User: The target is a MoaD/ThiS family protein from a candidate division NC10 bacterium.

Target sequence: MQDTKLGVREPIAVKVVMLGKSTQELVRDPGTTLADILAEQGVSGQMEARVNGETAHPSRRLADRDVVLLVPKIRGGTR

Starting nanobody, numbered sequentially along the chain: EVKLVESGGGLVQPGGSLRLSCAASGSISSLLVVGWYRQTPGKQRDLVADITDDGITSYGDSVKGRFTISRDNTKNTVYLQMNSLKPEDTAVYYCYGLTYSGEEYWGQGTQVTVSS

Predicted starting complex, target first:
């Protein structure tokens, strides 16, 4: 009767927003990191990422309903 | 729980200016991104401008240099200053907001008409 699925967690839904371009909702495994999302999205070095409005380390594990915002870097190494 | 209400639209001659306002009924500080889109009949909504909670802005190519978006958190309001207006700027302008929890809100729209 006991459901012993310890270590099995529900998928997370993360909203990924490229400022001025797109908004997507992605469903991913628990343990997905910011770095995983950045790699999947092909994010260039011209962009910075924020989680829920704050800069986060790429190793940060994302939680359900997190919002990843990708913005141009303020200091603008223009290309 | 955020409502967005646009104002400031109207009829203006080519070369004129208008300032649009978007007032938030909830706290604007709950909005990660606020901005303006516009739509002509039969077309998709196009980005005009947006601004993050800490002031990073983005503009559509056709409005760069003519439009300026700004955000006043003390008044819970976002502004779009539109200068050097052209007939091609004629559209319904919608305020858009995205919360830190990923909820999206749209205003009802305000008509801007640039015509002689």
């Amino acid at each position: 009767m006991q459901d012993t699925k310890l270590g099995v967690r529900e998928p997370i839904a993360v909203k990924v927003v490229m400022l001025g371009k797109s908004t997507q909702e992605l469903v991913r495994d628990p343990g997905t990191t910011l770095a995983d999302i950045l790699a999947e999205q092909g994010v260039s070095g011209q962009m910075e990422a924020r989680v829920n409005g704050e800069t986060a380390h790429p190793s940060r594990r994302l939680a359900d309903r997190d919002v990843v915002l990708l913005v141009p870097k303020i200091r603008g190494g223009t290309r | 729980e955020v409502k967005l209400v646009e104002s400031g639209g109207g009829l203006v001659q080519p070369g004129g200016s208008l300032r649009l306002s978007c007032a938030a009924s909830g706290s604007i500080s709950s909005l990660l991104v606020v901005g303006w889109y516009r739509q002509t009949p039969g077309k998709q909504r196009d980005l005009v401008a947006d601004i993050t909670d800490d002031g990073i802005t983005s503009y559509g190519d056709s409005v760069k240099g003519r439009f300026t978006i700004s955000r006043d958190n003390t008044k819970n309001t976002v502004y779009l200053q539109m200068n050097s207006l052209k007939p091609e700027d004629t559209a319904v302008y919608y305020c858009y907001g995205l919360t830190y929890s990923g909820e999206e809100y749209w205003g009802q729209g305000t008509q801007v008409t640039v015509s002689s």

All structures and binding effects discussed here come from prediction rather than measurement.

The first mutant is G102F, in CDR3, where the binder's glycine makes a backbone hydrogen bond to target K15. I only have budget for mutations that improve binding. Does this one qualify?

Reply: It doesn't; predicted binding goes down. The mutant has no reliable docked arrangement, so its contacts are unknown. A rigid ring may be hard to accommodate where glycine had no side chain.

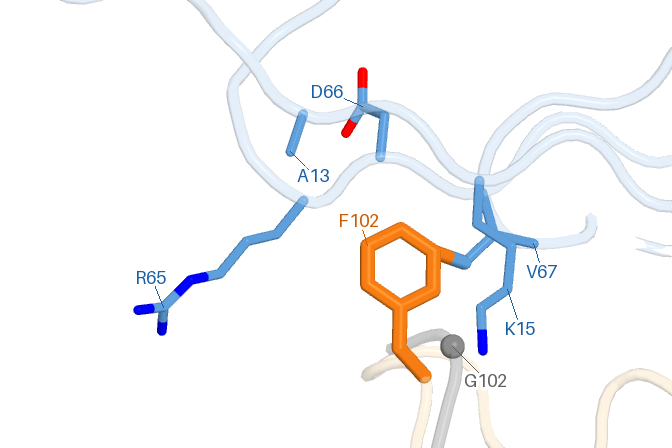
G102F near target K15, R65 and V67, with the old residue in gray, the new one in orange and target residues in blue. These views use one predicted model apiece and draw its polar contacts as dashes; some don't hold up in repeat predictions, and the text doesn't count them.

User: What does G102N, replacing that same K15-bonded glycine, do to binding?

Reply: It strengthens predicted binding and becomes the running best. N102 rests against target K15, R65 and V67, and hydrogen bonds to R65 through both its backbone and its side chain, the latter reaching the target's backbone. Binder L32 gains contact with target V67, while binder V33 and L98 lose target L19 and V17, respectively. The compact amide probably helps by anchoring the loop to R65.

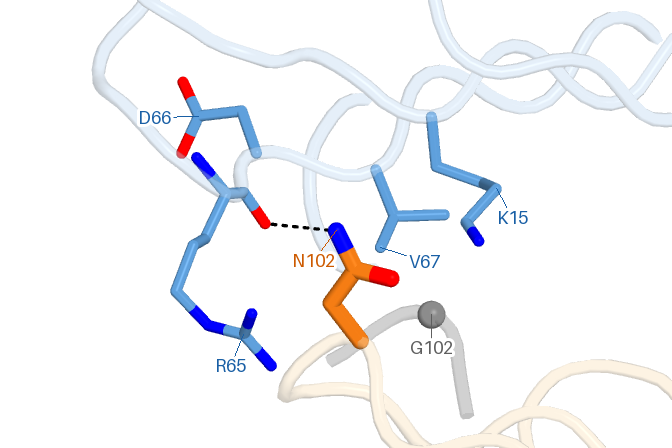
G102N beside target K15, R65, D66 and V67.

User: N102W replaces the asparagine that now touches target K15, R65 and V67. Describe the change in predicted affinity.

Reply: Predicted affinity falls sharply, and no trustworthy complex emerges. Tryptophan is probably too large to reproduce the amide's close fit against R65.

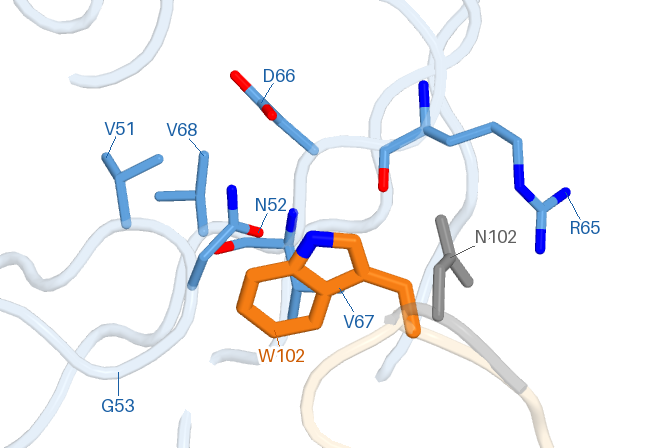
N102W overlaid on the earlier pose, near target N52, R65 and V67.

User: Binder V33, in CDR1, lies against target L69. Suppose V33I were introduced. What would happen to binding?

Reply: It would probably weaken a great deal, as the model no longer places the binder with confidence. Isoleucine adds only one carbon, which suggests a tight fit here.

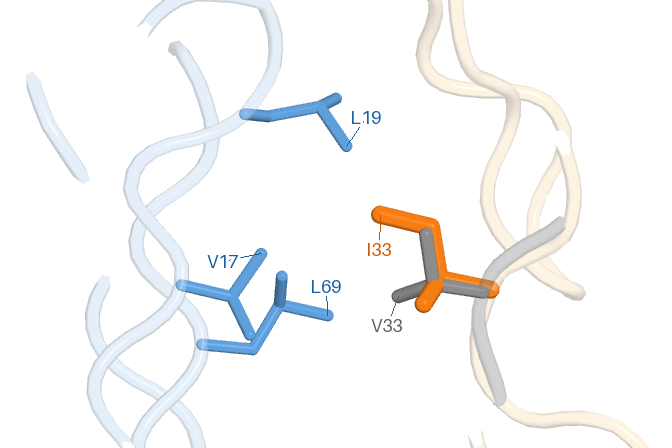
V33I overlaid on the earlier pose, near target V17, L19 and L69.

User: Does N102Y, again replacing the asparagine bonded to target R65, earn a place in my budget?

Reply: It doesn't; predicted binding drops steeply and the docking is uncertain. Phenylalanine, tryptophan and tyrosine all fare poorly here, so ring bulk is the likely problem, even with a polar group attached.

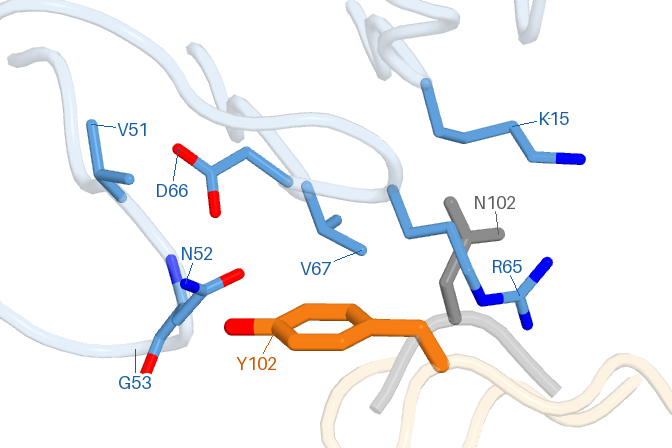
N102Y overlaid on the earlier pose, near target K15, N52, R65 and V67.

User: Binder D54, in CDR2, forms a salt bridge with target R50. What does D54V do to binding?

Reply: Nothing notable; predicted binding holds steady, and the running best keeps D54. Valine only grazes R50, but binder D53 takes over the salt bridge and binder T52 gains contact with target L69. The neighboring acid plausibly compensates for the lost charge.

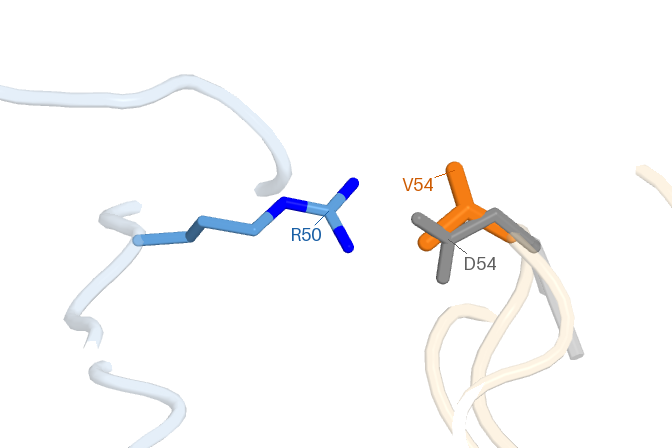
D54V beside target R50.

User: Binder D50, also in CDR2, touches target L19 and hydrogen bonds to the backbone of target G20. How does predicted affinity change with D50I?

Reply: It falls a long way, with no dependable pose. Isoleucine might seem a good partner for a leucine, but its side chain cannot accept a hydrogen bond, which probably leaves the G20 backbone unsatisfied.

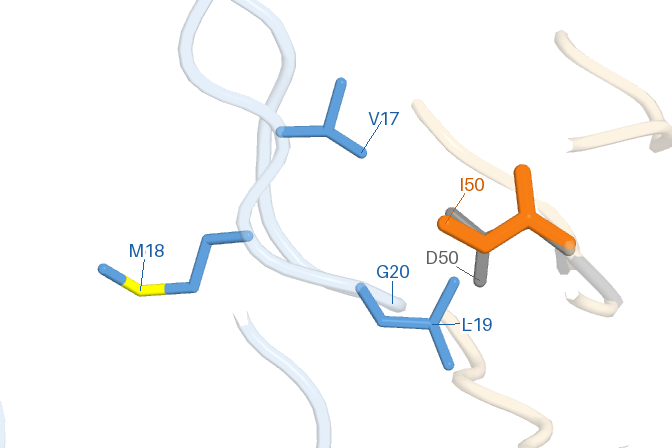
D50I overlaid on the earlier pose, near target L19 and G20.

User: Suppose T52S were introduced in CDR2, where the threonine sits against target L19. What would happen?

Reply: Binding is expected to weaken greatly, and the binder's placement becomes unclear. Serine keeps the hydroxyl but lacks the methyl group, which may provide the nonpolar contact with L19.

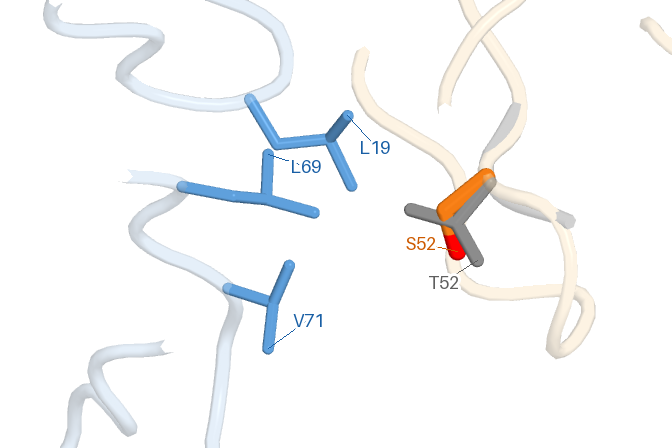
T52S overlaid on the earlier pose, near target L19, L69 and V71.

User: Binder I56, in CDR2, contacts target L19 and V71. Does I56T qualify as an improvement?

Reply: It doesn't; predicted binding goes far down, without a convincing complex. Threonine is branched like isoleucine but shorter and more polar, so it likely covers these two hydrophobic residues poorly.

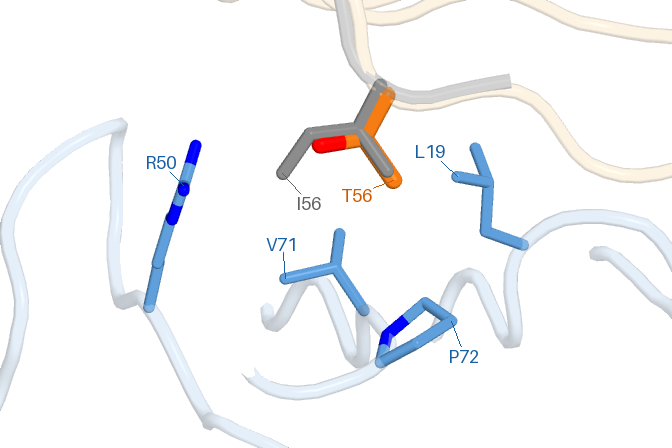
I56T overlaid on the earlier pose, near target L19 and V71.

User: Binder Y96, at the base of CDR3, only brushes target T23. What does Y96F do to binding?

Reply: It weakens predicted binding severely, leaving the docking unresolved. Only a hydroxyl is removed, and the faint contact with T23 doesn't explain so large an effect.

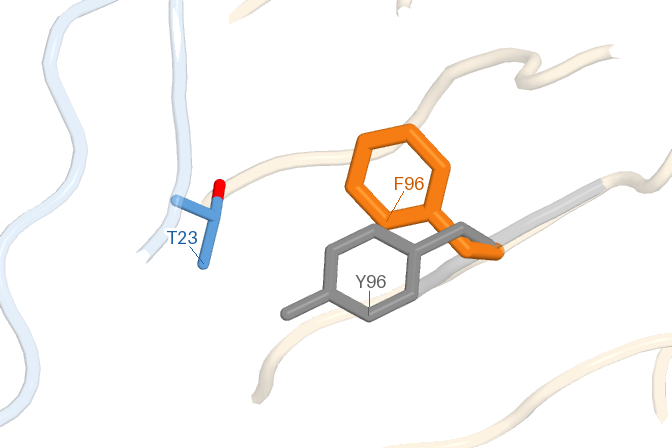
Y96F overlaid on the earlier pose, near target T23.

User: Describe the change in predicted affinity when Y96T replaces that same tyrosine at the edge of target T23.

Reply: Predicted affinity again falls heavily, with no reliable pose. Neither the ring alone nor a hydroxyl on a short side chain suffices. The whole tyrosine may be needed, perhaps to support the loop's shape.

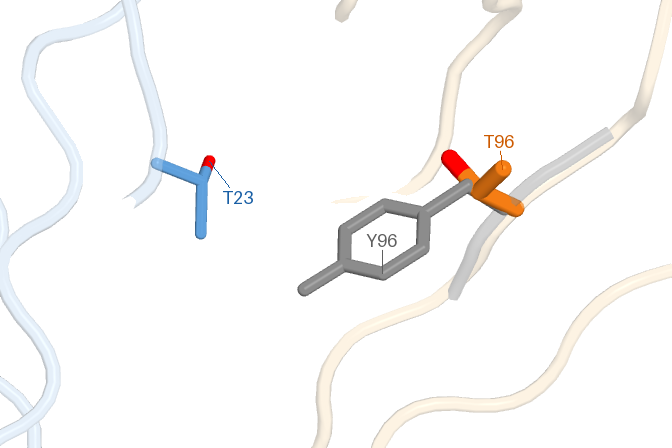
Y96T overlaid on the earlier pose, near target T23.

User: In the running best, L98 of CDR3 leans on target K15. Suppose L98F were introduced. What would happen to binding?

Reply: It would probably become much weaker; the model finds no convincing fit. Leucine can nestle against the hydrocarbon part of a lysine, whereas a wider, flat ring may crowd the spot.

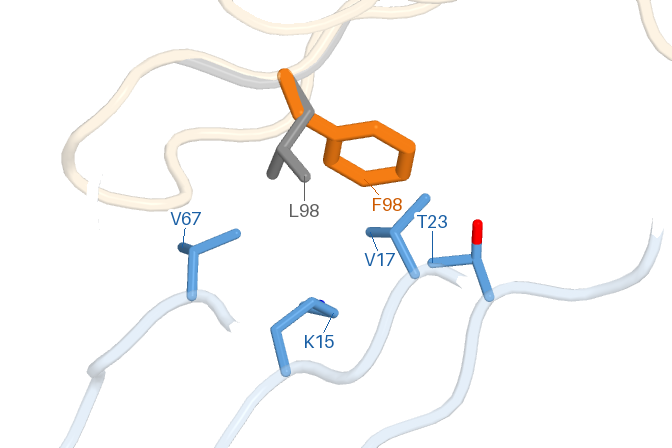
L98F overlaid on the earlier pose, near target K15, V17 and V67.

User: V33F changes the binder valine that touches target L69. Is it worth my budget?

Reply: It isn't; predicted binding declines steeply and the pose is uncertain. Both larger hydrophobic replacements fare badly, strengthening the inference that this position has little spare room.

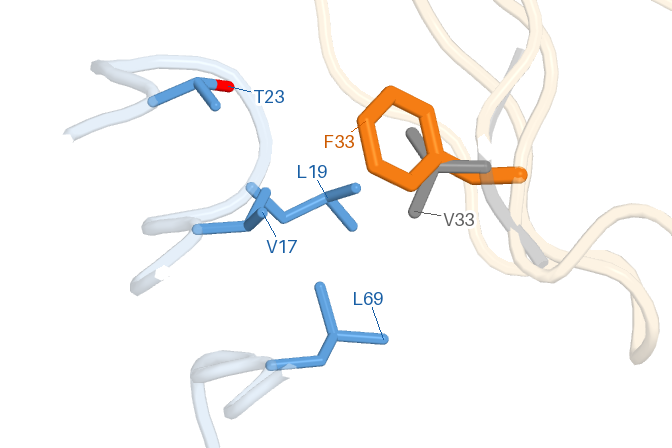
V33F near target V17, L19, T23 and L69.

User: Binder S58, in CDR2, touches target L19 and hydrogen bonds to its backbone. What does S58G do to binding?

Reply: It strengthens predicted binding greatly, giving a new running best that carries G102N and S58G. Glycine gives up the hydrogen bond and only skims target L19 and G20, while binder T52 gains contact with target L69. The contacts don't fully explain the gain, but removing the side chain may let CDR2 settle more comfortably around L19.

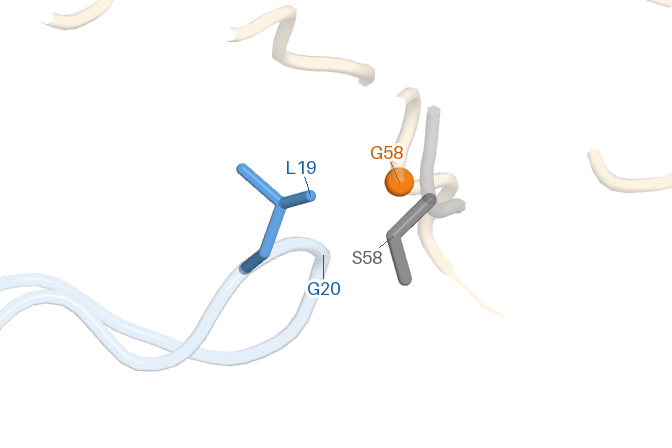
S58G beside target L19 and G20.

User: Binder T99, in CDR3, has just a marginal contact with target V67. Describe the change in predicted affinity from T99I.

Reply: Predicted affinity falls sharply. I99 still hardly touches V67, but the surroundings rearrange. Binder L32 trades target L69 for N52, binder L98 picks up target V67, and binder N102 loses both hydrogen bonds to target R65. Threonine may therefore matter indirectly, by holding CDR3 in a shape that permits those bonds.

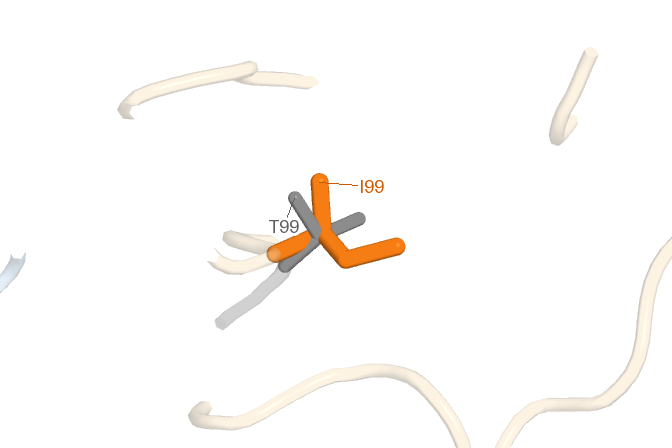
T99I, with no target residue close enough to be drawn.

User: Suppose E103S were introduced in CDR3, where the glutamate grazes target R65. What would happen to binding?

Reply: Probably little change at all, so the running best keeps E103. Serine touches R65 just as lightly. The glutamate makes no salt bridge there, so its charge appears to contribute little.

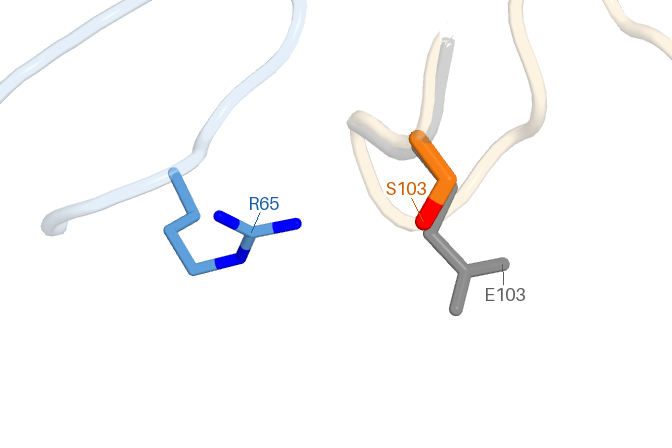
E103S beside target R65.

User: Binder Y59, in CDR2, is in faint contact with target G20. Does Y59I qualify for my budget?

Reply: It doesn't; predicted binding is flat, and Y59 stays. Isoleucine makes the same slight contact, suggesting that this side chain lies largely outside the interface.

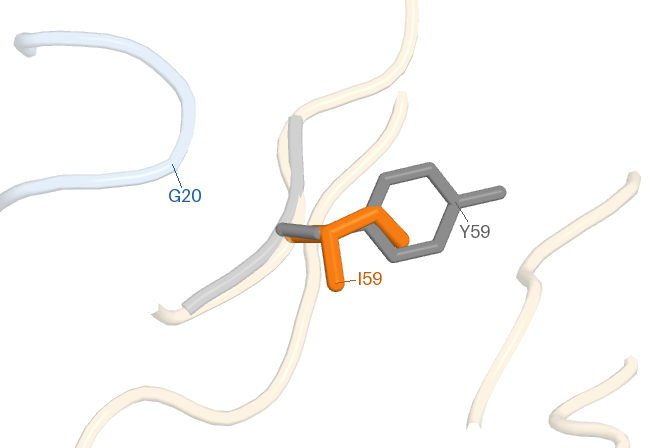
Y59I beside target G20.

User: What does D50W do, replacing the binder aspartate that touches target L19 and bonds to the G20 backbone?

Reply: It weakens predicted binding drastically, and no credible complex forms in the model. Like isoleucine, tryptophan adds bulk and removes the carboxylate. Both results suggest that a small hydrogen bond acceptor matters more here than extra hydrophobic surface.

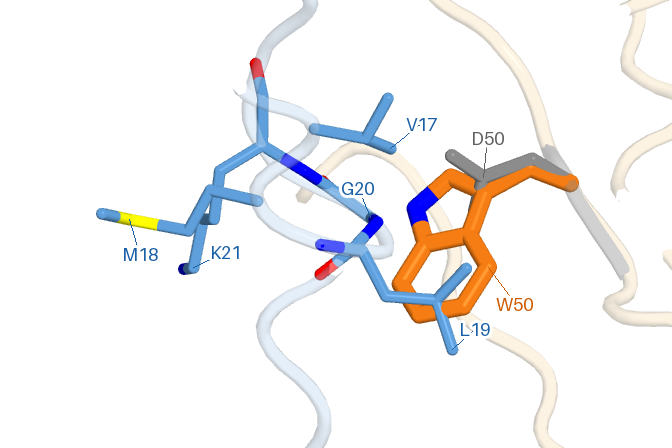
D50W overlaid on the earlier pose, near target L19, G20 and K21.

User: Binder G58 now skims target L19 and G20. Describe the change in predicted affinity from G58R.

Reply: Predicted affinity falls greatly, with no dependable placement of the binder. Glycine outperforms both serine and arginine, consistent with a close approach to the target loop that leaves little room for a side chain.

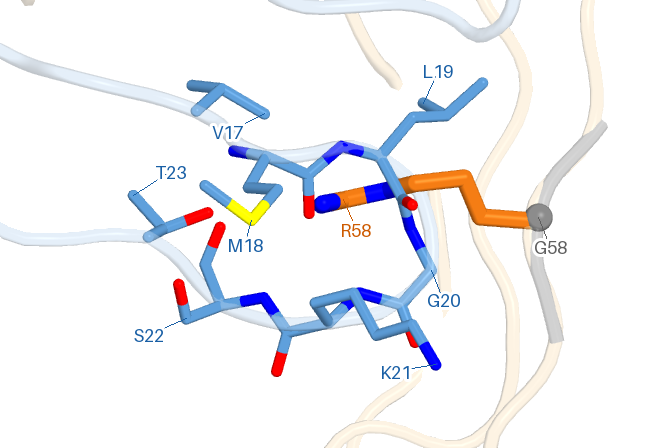
G58R overlaid on the earlier pose, near target L19, G20 and K21.

User: Which design is best overall, and what does this target want from a binder?

Reply: The best carries G102N and S58G. It is predicted to bind far better than the starting nanobody, and its interface is modelled with confidence.

Final sequence: EVKLVESGGGLVQPGGSLRLSCAASGSISSLLVVGWYRQTPGKQRDLVADITDDGITGYGDSVKGRFTISRDNTKNTVYLQMNSLKPEDTAVYYCYGLTYSNEEYWGQGTQVTVSS

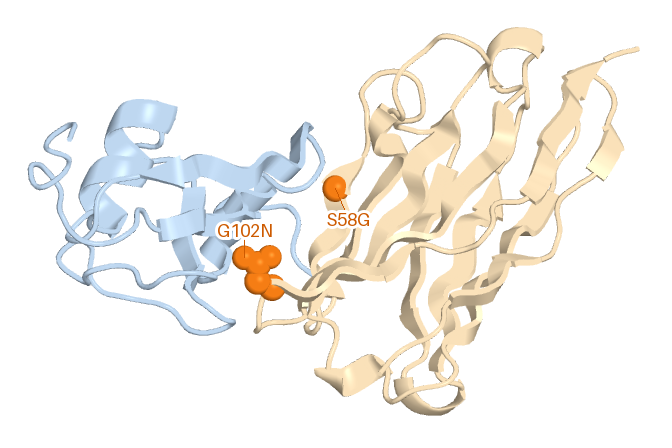
The final complex, with the target in pale blue, the binder in pale orange and side chains that differ from the start as orange spheres.

The predictions favor closely fitted aliphatic groups over the target's hydrophobic patch of L19, V67, L69 and V71. Binder L32, V33, T52 and I56 cover it, and the mutants point to keeping valine at 33, threonine's methyl at 52 and a full-sized hydrophobic side chain at 56. Beside the target's L19 and G20 loop, they favor aspartate at binder position 50 to meet the backbone and glycine at 58 to leave room.

In CDR3, they favor asparagine at 102 to hydrogen bond with target R65 and leucine at 98 against target K15. Binder Y96 and T99 are best kept despite their slight contacts. The final model also has salt bridges from binder D54, D61 and E104 to target R50, K21 and K15, respectively, and hydrogen bonds from binder Y37 to target T23 and from the backbone of binder S101 to target R65. Of these residues only D54 is varied, and it appears replaceable with D53 alongside. Binder positions 59 and 103 also tolerate their substitutions.

The predictions argue against aromatic rings at binder positions 33, 50, 98 and 102, extra bulk at 33 or 58, hydrophobic replacements for D50 or T99, and trimming T52, I56 or Y96.